The target is an XRE family DNA-binding transcriptional regulator from the Chryseobacterium group.

Target sequence: MQLRIKEVAKRKGYTMVRLSEILKLDATTMSRYNSGTVEPPLSRLEQIAKELDCEIVELLPVGEKFGHWEINGEWLGIRKK

Starting antibody Fv, numbered sequentially along each chain: VH: QVQLQESGPGLVKPSETLSLTCTVSGFPISRYSWHWVRQAPGKGLEWLGVIARLGTTFYNTPFTSRLTISVDTSKNQFSLKLSSVTAADTAVYYCARHTYNVIDHWGQGTLVTVSS VL: EIVLTQSPDFQSVTPKEKVTITCRASQSIEFALHWYQQKPDQSPKLLIKHADVLESGIPSRFSGSGSGTDFTLTINSLEAEDAATYYCQQDDRYPITFGQGTKLEIK

Structure prediction before any mutation:
């Protein structure tokens, strides 16, 4: 399952490198979490969301029927397409 | 309106500890990350370190043994302690706010001179 | 550590001319490059964030471009008030670093 860590991090002004350094996580591991190559523990997703000051749901894909809704760089929620 | 104000002694003797405080007004200090940057007279900007929003600190390599950055949320202040100073530590010291996006606000700066 | 190298170190410029300042990173920093203006005896002022996003309140004659390792600050029609030193800064990784600065003077 591909995650939205990189997309949300960029919106928040983090590179994946800086985010990884703050969380004391290898940048390769973080990249694999984002791509879905390795599934993160839920506790790690929580730490990522807390550092990014976002909700865990912002980091998750929402399928094909729904989309993440964003205006002017502000995440507003998940809406039906 | 974000306002940042450095305070502390302008003159410090060699081998002593330089201690500065940045007072933050306009919002709670716990919302952002906070940096110290200095500029020796006539020179460029030198990053000293940061205390990140959730408390993690990072210090520039030359300062790792001498530098402490801390926050006091009850006073809405963060501080710098730089031990064992020499004349090379003479500079204007700035505190700065890092939003999620960027360092966007700087204090006015305070000159600290290290001299006997 | 990411080294940022600015060019030129110094430039004397006639008002109304276009000015270009470059910043080269020693390795890719993606979008994490910001530009600051510093006038004598003043603190730095943010101009451009994330390589190409103009900070609110900054005149539209300022623009930025680039990604990865090569970045540019452009002043399209220089005003006398733009005489200052300009710094690039990266926050892709710690330690945070600045370029050595580019001083602009008005002829």
């Amino acid at each position: 399952m591909q995650l939205r860590i990189k997309e949300v991090a960029k919106r928040k002004g983090y590179t994946m490198v800086r985010l990884s350094e703050i969380l004391k996580l290898d940048a390769t591991t973080m990249s694999r979490y984002n791509s879905g190559t390795v599934e993160p523990p839920l506790s790690r997703l929580e730490q990522i969301a807390k550092e990014l000051d976002c909700e865990i749901v912002e980091l998750l894909p929402v399928g094909e029927k729904f989309g993440h809704w964003e205006i002017n760089g502000e995440w507003l929620g998940i809406r039906k397409k | 309106q974000v306002q940042l104000q450095e305070s502390g002694p302008g003159l410090v003797k060699p081998s002593e500890t330089l201690s500065l405080t940045c007072t933050v007004s306009g919002f709670p200090i716990s919302r952002y990350s906070w940096h110290w940057v200095r500029q020796a007279p006539g020179k460029g900007l030198e990053w000293l370190g940061v205390i990140a929003r959730l408390g993690t600190t990072f210090y520039n390599t030359p300062f790792t043994s001498r530098l402490t950055i801390s926050v006091d949320t009850s006073k809405n202040q963060f501080s710098l302690k730089l031990s064992s100073v020499t004349a090379a530590d003479t500079a204007v010291y700035y505190c700065a706010r890092h939003t999620y996006n960027v360092i966007d606000h700087w204090g006015q700066g305070t000159l600290v001179t290290v001299s006997s | 550590e990411i080294v940022l190298t600015q060019s030129p170190d110094f430039q004397s410029v006639t008002p109304k001319e276009k000015v270009t300042i470059t910043c080269r990173a020693s390795q890719s920093i993606e979008f994490a490059l910001h530009w600051y203006q510093q006038k004598p005896d003043q603190s730095p002022k943010l101009l451009i964030k994330h390589a190409d996003v103009l900070e609110s309140g900054i005149p539209s004659r300022f623009s930025g471009s680039g990604s990865g390792t090569d970045f540019t600050l452009t002043i399209n029609s220089l005003e006398a008030e733009d005489a200052a030193t300009y710094y690039c800064q990266q926050d892709d990784r710690y330690p945070i670093t600045f370029g050595q600065g580019t001083k602009l003077e008005i002829k």

All structures and binding effects described here come from computational prediction rather than laboratory measurement.

## Variant 1

For heavy H98->Q / light A32->T / light Y94->K, predicted binding deteriorates sharply. In the starting design, light Y94 lies against target R18, E21 and I22, and its backbone hydrogen-bonds to E21. Heavy H98 and light A32 only graze target R18 and T15, respectively. The variant gives no reliable complex. Loss of the tyrosine ring is a plausible cause, but the three mutations cannot be separated.

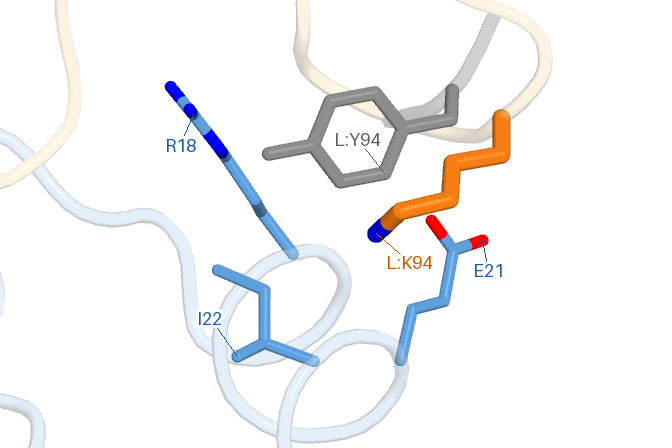
Light Y94->K is shown with the old side chain in gray, the new one in orange and target R18, E21 and I22 in blue. Dashes in these pictures mark polar contacts in a single prediction; the text goes by what most predictions agree on, which may be fewer bonds.

## Variant 2

The binder carrying heavy Y100->G is predicted to outperform the parent sequence in binding the target. The CDR-H3 tyrosine rests against target K12 and D53 and hydrogen-bonds to D53. Glycine gives up these contacts and instead hydrogen-bonds through its backbone to target R18. Its small size and flexibility may let the loop bring its main chain to the arginine. This variant becomes the parent sequence.

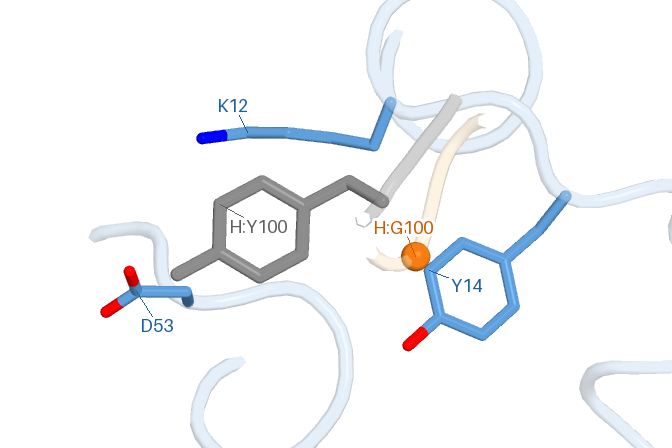
Heavy Y100->G is shown with target K12, Y14 and D53.

## Variant 3

For the light Y94->L variant, the interface is predicted to bind far worse. The CDR-L3 ring that covers target R18, E21 and I22 is gone, and the binder can no longer be placed with confidence. Hydrophobicity alone appears insufficient here: branched leucine probably cannot replace the broad, flat face that tyrosine offers these side chains.

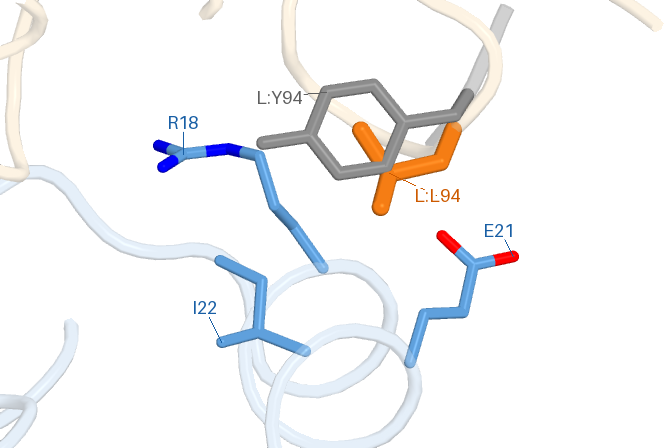
Light Y94->L is shown with target R18, E21 and I22.

## Variant 4

With heavy N101->D / light F31->L / light R93->G, the binder is expected to bind much more loosely. In the parent sequence, heavy N101 brushes target R11, K12 and G13, light F31 sits against target K10 and T15, and light R93 meets target V17. Both light-chain mutations reduce the surface available for packing, but no dependable structure emerges to show which loss matters.

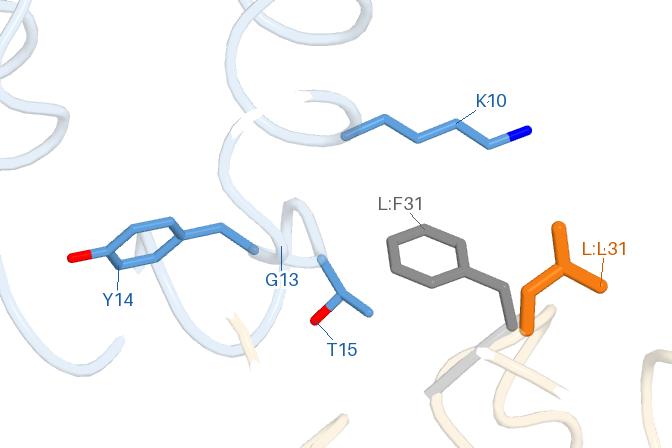
Light F31->L is overlaid on the earlier design's pose beside target K10, G13, Y14 and T15.

## Variant 5

The predicted grip of the heavy F58->H variant on the target loosens greatly. This CDR-H2 phenylalanine lies against target E21 and I22, whereas the histidine variant has no well-defined binding mode. A smaller, more polar ring is probably a poorer partner for the isoleucine and the aliphatic stem of the glutamate.

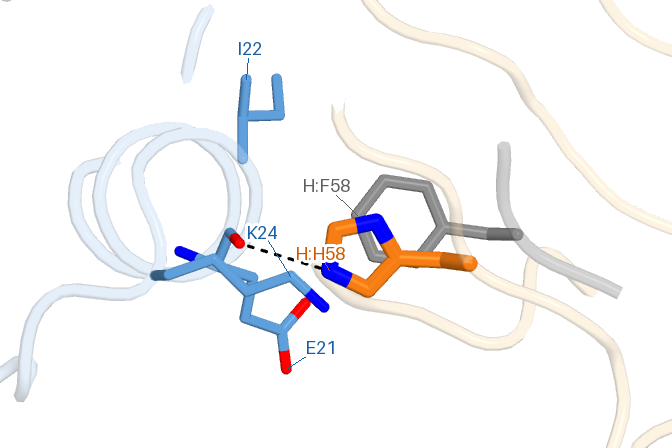
Heavy F58->H is shown with target E21, I22 and K24.

## Variant 6

Light D91->S yields a much looser binder in the prediction. Light D91 hydrogen-bonds through its backbone to target R18, and in the starting design it also forms a salt bridge with that residue. The variant's contacts cannot be established. Since serine keeps the same backbone groups, the result suggests that aspartate contributes through charge attraction or by shaping CDR-L3.

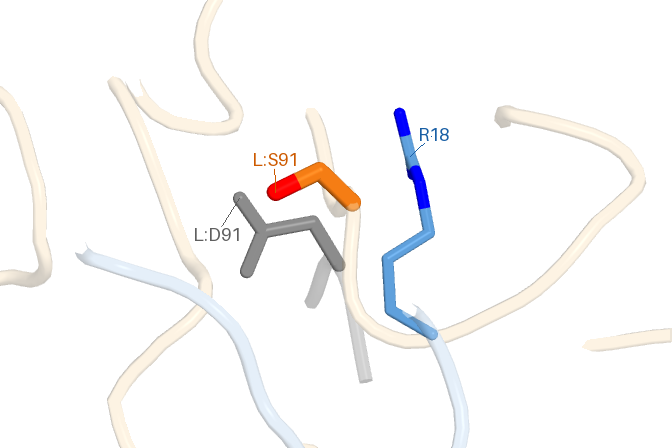
Light D91->S is shown with target R18.

## Variant 7

For heavy G100->E / light D91->S / light Y94->L, computed binding deteriorates severely. All three original residues contact target R18, the first two through backbone hydrogen bonds and the tyrosine through packing. No credible complex is obtained. Each light-chain mutation is damaging alone, and the added glutamate does not rescue the pair.

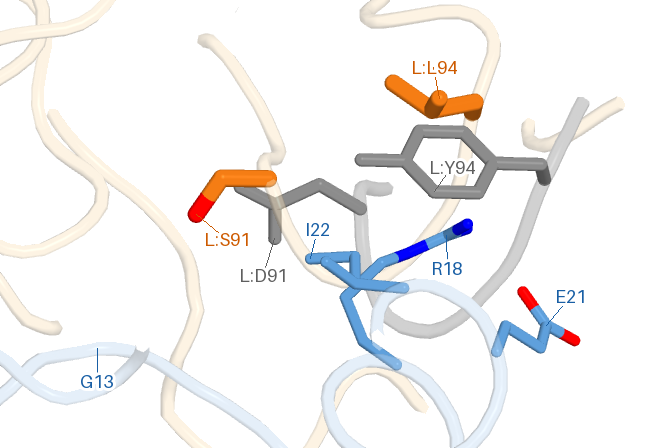
Light Y94->L / light D91->S is shown with target G13, R18, E21 and I22.

## Variant 8

The binder carrying heavy G100->D / light A32->V / light Y94->R falls far below the parent sequence in predicted binding. The mutations replace the glycine bonded to target R18, enlarge an alanine that skims target T15, and remove the ring over target R18, E21 and I22. The new arrangement is uncertain. An arginine beside target R18 could be repelled, although this variant does not isolate that effect.

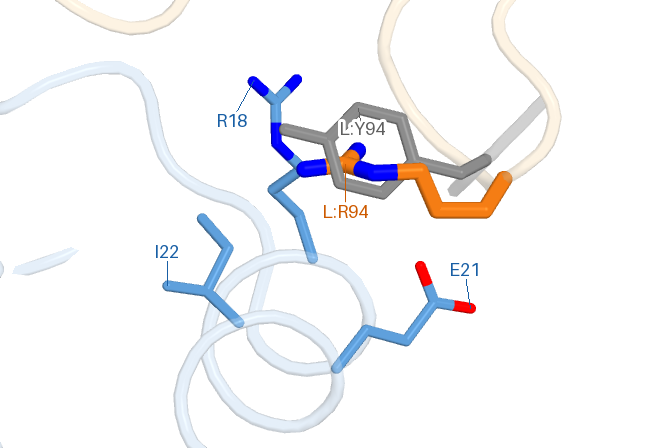
Light Y94->R is shown with target R18, E21 and I22.

## Variant 9

For the light R93->K variant, the modelled interface binds far worse. Lysine keeps both the positive charge and the packing against target V17. Additional packing even appears between heavy R53 and target E51, light F31 and target G13, and light D91 and target R18. These contacts do not explain the decline.

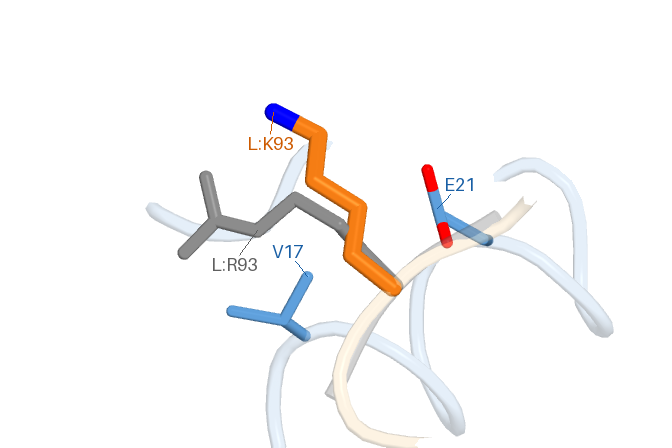
Light R93->K is shown with target V17 and E21.

## Variant 10

Once heavy R53->E / heavy H98->G / light H50->A is introduced, the binder is predicted to bind much more loosely. Heavy R53 hydrogen-bonds to the backbone of target K50 and E51, while heavy H98 and light H50 make only glancing contact with target R18 and G13. The variant has no trustworthy placement. Glutamate cannot donate those hydrogen bonds and may repel target E51, though losing the histidines could also contribute.

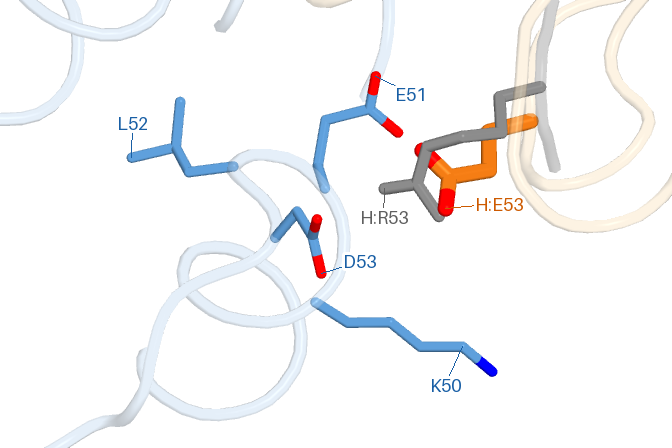
Heavy R53->E is shown with target K50, E51, L52 and D53.

## Variant 11

The computed grip of the heavy L54->H variant loosens greatly. Leucine packs against target K50, whereas histidine only grazes K50 and E51. Packing is also lost between heavy F58 and target I22, and between light Y94 and target R18. A nonpolar side chain along the lysine's hydrocarbon stem may therefore help seat the wider interface.

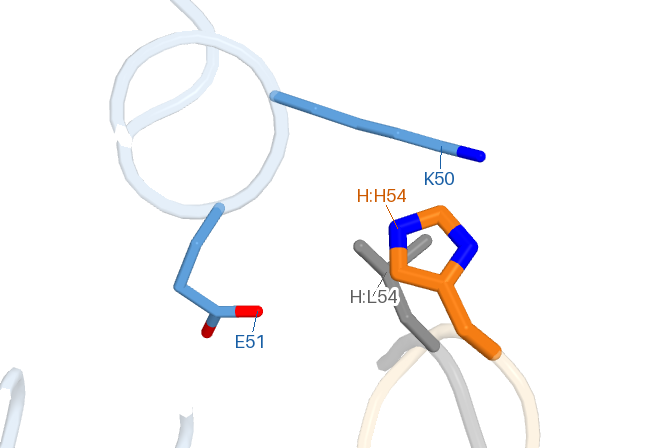
Heavy L54->H is shown with target K50 and E51.

## Variant 12

Heavy G55->E / heavy F58->N / light D91->S is predicted to yield a far looser binder. Heavy G55 has no persistent target contact, but the other mutations remove the ring against target E21 and I22 and the aspartate beside target R18. The bound geometry is unresolved. Light D91->S could account for the loss alone, so the heavy-chain effects remain unknown.

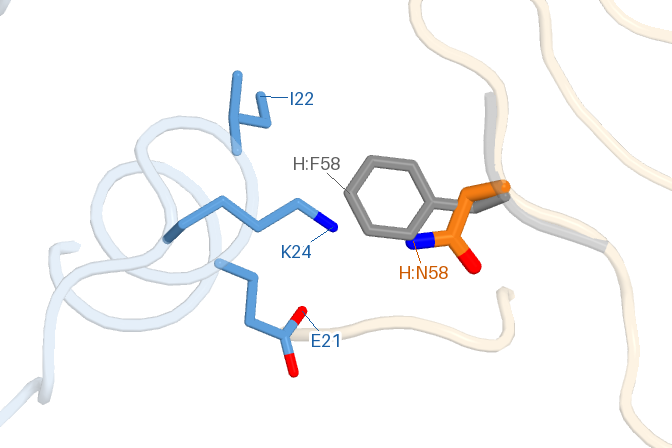
Heavy F58->N is overlaid on the earlier design's pose beside target E21, I22 and K24.

## Variant 13

For heavy G100->Y / light D92->Y / light Y94->L, predicted binding deteriorates steeply. In the parent sequence, light D92 packs against and hydrogen-bonds to target T15, and shares a main-chain hydrogen bond with target R18. No reliable structure shows what replaces these contacts. The other two mutations undo the favorable glycine and repeat a damaging leucine substitution, which obscures the effect at light position 92.

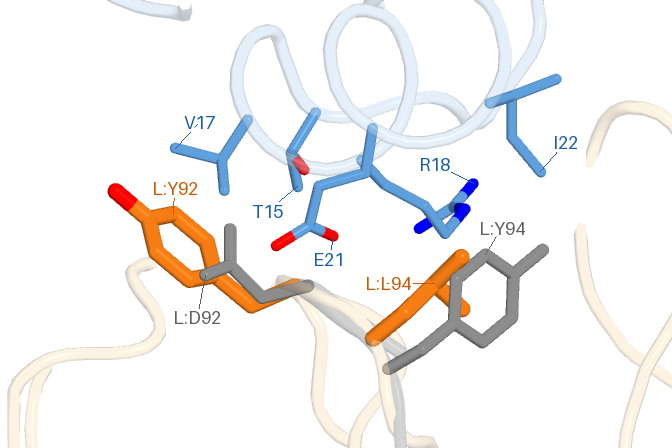
Light D92->Y / light Y94->L is shown with target T15, V17, R18, E21 and I22.

## Variant 14

The binder carrying heavy R53->K / heavy F58->H / heavy N101->R is expected to underperform the parent sequence by a wide margin. Its position on the target is uncertain. Lysine may not reproduce arginine's hydrogen bonds to the backbone of target K50 and E51, and heavy R101 would add positive charge near target R11 and K12. Neither explanation is required, since heavy F58->H is strongly unfavorable by itself.

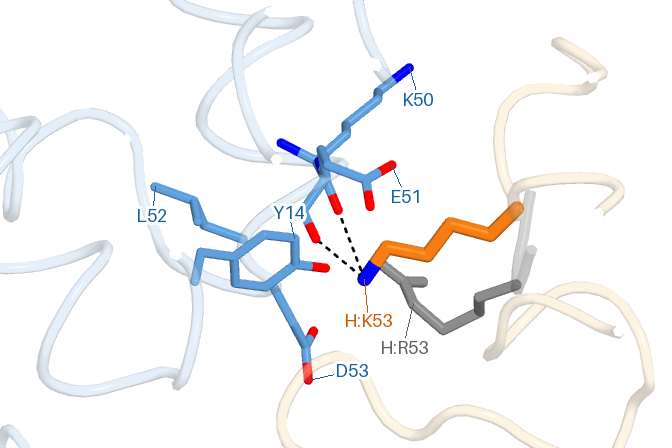
Heavy R53->K is shown with target Y14, K50, E51, L52 and D53.

## Variant 15

For the heavy G100->E variant, the interface is computed to bind much worse. The backbone hydrogen bond to target R18 disappears, and glutamate merely brushes target K12 and G13 without forming a salt bridge. As with tyrosine, a side chain here seems to keep the loop from the conformation that glycine allows.

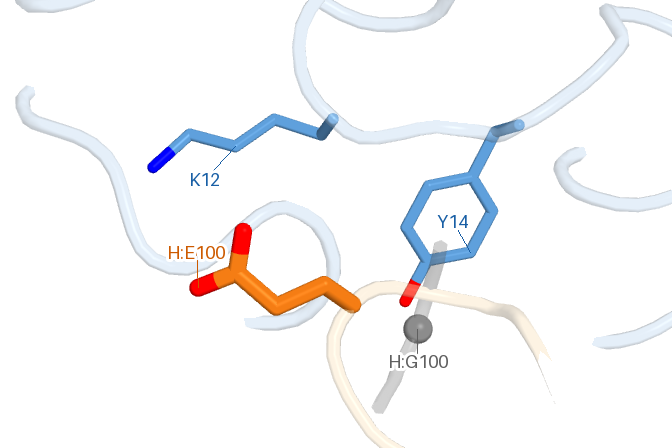
Heavy G100->E is shown with target K12 and Y14.

## Variant 16

With heavy S33->D / heavy T56->Y / light D92->Y, the binder is predicted to bind much more tightly. Heavy T56 only skims target I22 and K24, whereas Y56 lies against target L23 and K24 and hydrogen-bonds to Q47. Light Y92 keeps the backbone hydrogen bond and packing with target T15 and adds packing against V17, but loses aspartate's side-chain bond to T15 and main-chain bond to R18. Heavy D33 replaces a serine with no stable contact and sits close to target E51, a potentially repulsive pairing.

Elsewhere, heavy A52 gains packing against target I22, and heavy R53 against target K50 and E51. Heavy R53 loses its hydrogen bond to the K50 backbone, and packing is lost between heavy F58 and target I22 and between light F31 and target K10. The larger surfaces of the tyrosines plausibly drive the gain, but no mutation can be credited individually. This variant becomes the parent sequence.

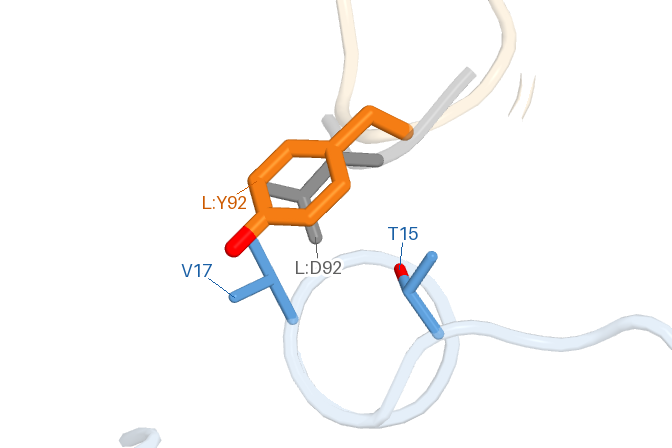
Light D92->Y is shown with target T15 and V17.

## Variant 17

The modelled grip of the heavy Y56->W / light Y92->L / light Y94->S variant loosens drastically. Tryptophan lacks the hydroxyl available to bond with target Q47, leucine offers less surface to target T15 and V17, and serine cannot span target R18, E21 and I22. No convincing complex emerges, and any of these changes may contribute.

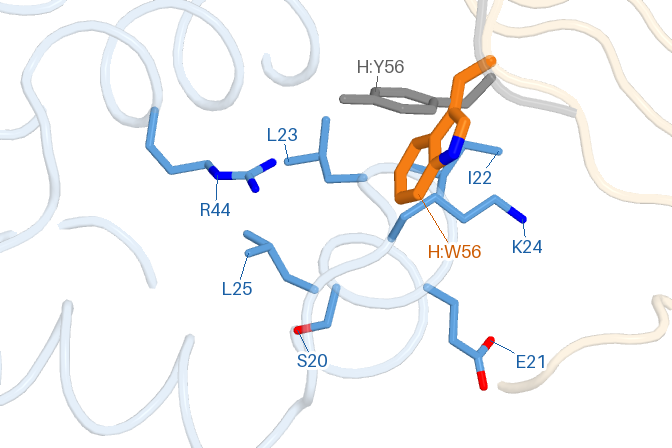
Heavy Y56->W is overlaid on the earlier design's pose near target I22, L23, K24 and R44.

## Final design and target preferences

The best design is variant 16, which carries heavy S33->D / heavy T56->Y / heavy Y100->G / light D92->Y relative to the start. Its interface is modelled with confidence, and its predicted binding is far stronger than that of the starting design.

Final sequence: VH: QVQLQESGPGLVKPSETLSLTCTVSGFPISRYDWHWVRQAPGKGLEWLGVIARLGYTFYNTPFTSRLTISVDTSKNQFSLKLSSVTAADTAVYYCARHTGNVIDHWGQGTLVTVSS VL: EIVLTQSPDFQSVTPKEKVTITCRASQSIEFALHWYQQKPDQSPKLLIKHADVLESGIPSRFSGSGSGTDFTLTINSLEAEDAATYYCQQDYRYPITFGQGTKLEIK

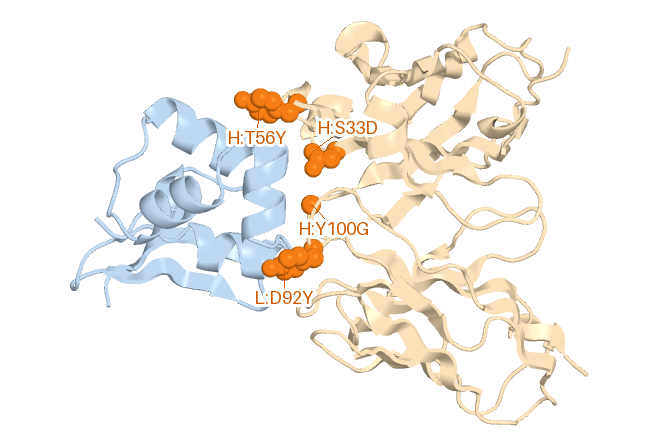
The final complex is shown with the target in pale blue, the binder in pale orange and the side chains that differ from the start as orange spheres.

The predictions favor a binder that surrounds target R18, with glycine at heavy 100 for a backbone hydrogen bond, aspartate at light 91 for a salt bridge, and tyrosine at light 94 extending across target E21 and I22. Light 93 favors arginine, which in the final design packs against target V17 and forms a salt bridge with E21.

In heavy CDR-H2, the favored design has R53 bonding to target Y14 and E51, and nonpolar L54 against target Q47 and K50. Heavy F58 is preferred to histidine, although its packing is no longer prominent in the final complex. Tyrosines at heavy 56 and light 92 extend the packing to target L23, K24 and V17, but they are supported only as a set with heavy D33.

The predictions argue against removing the ring at light 94 or the charge at light 91, placing histidine at heavy 54 or 58, and putting tyrosine or glutamate at heavy 100. Even conservative exchanges need caution, since lysine at light 93 keeps the charge and packing yet sharply weakens predicted binding.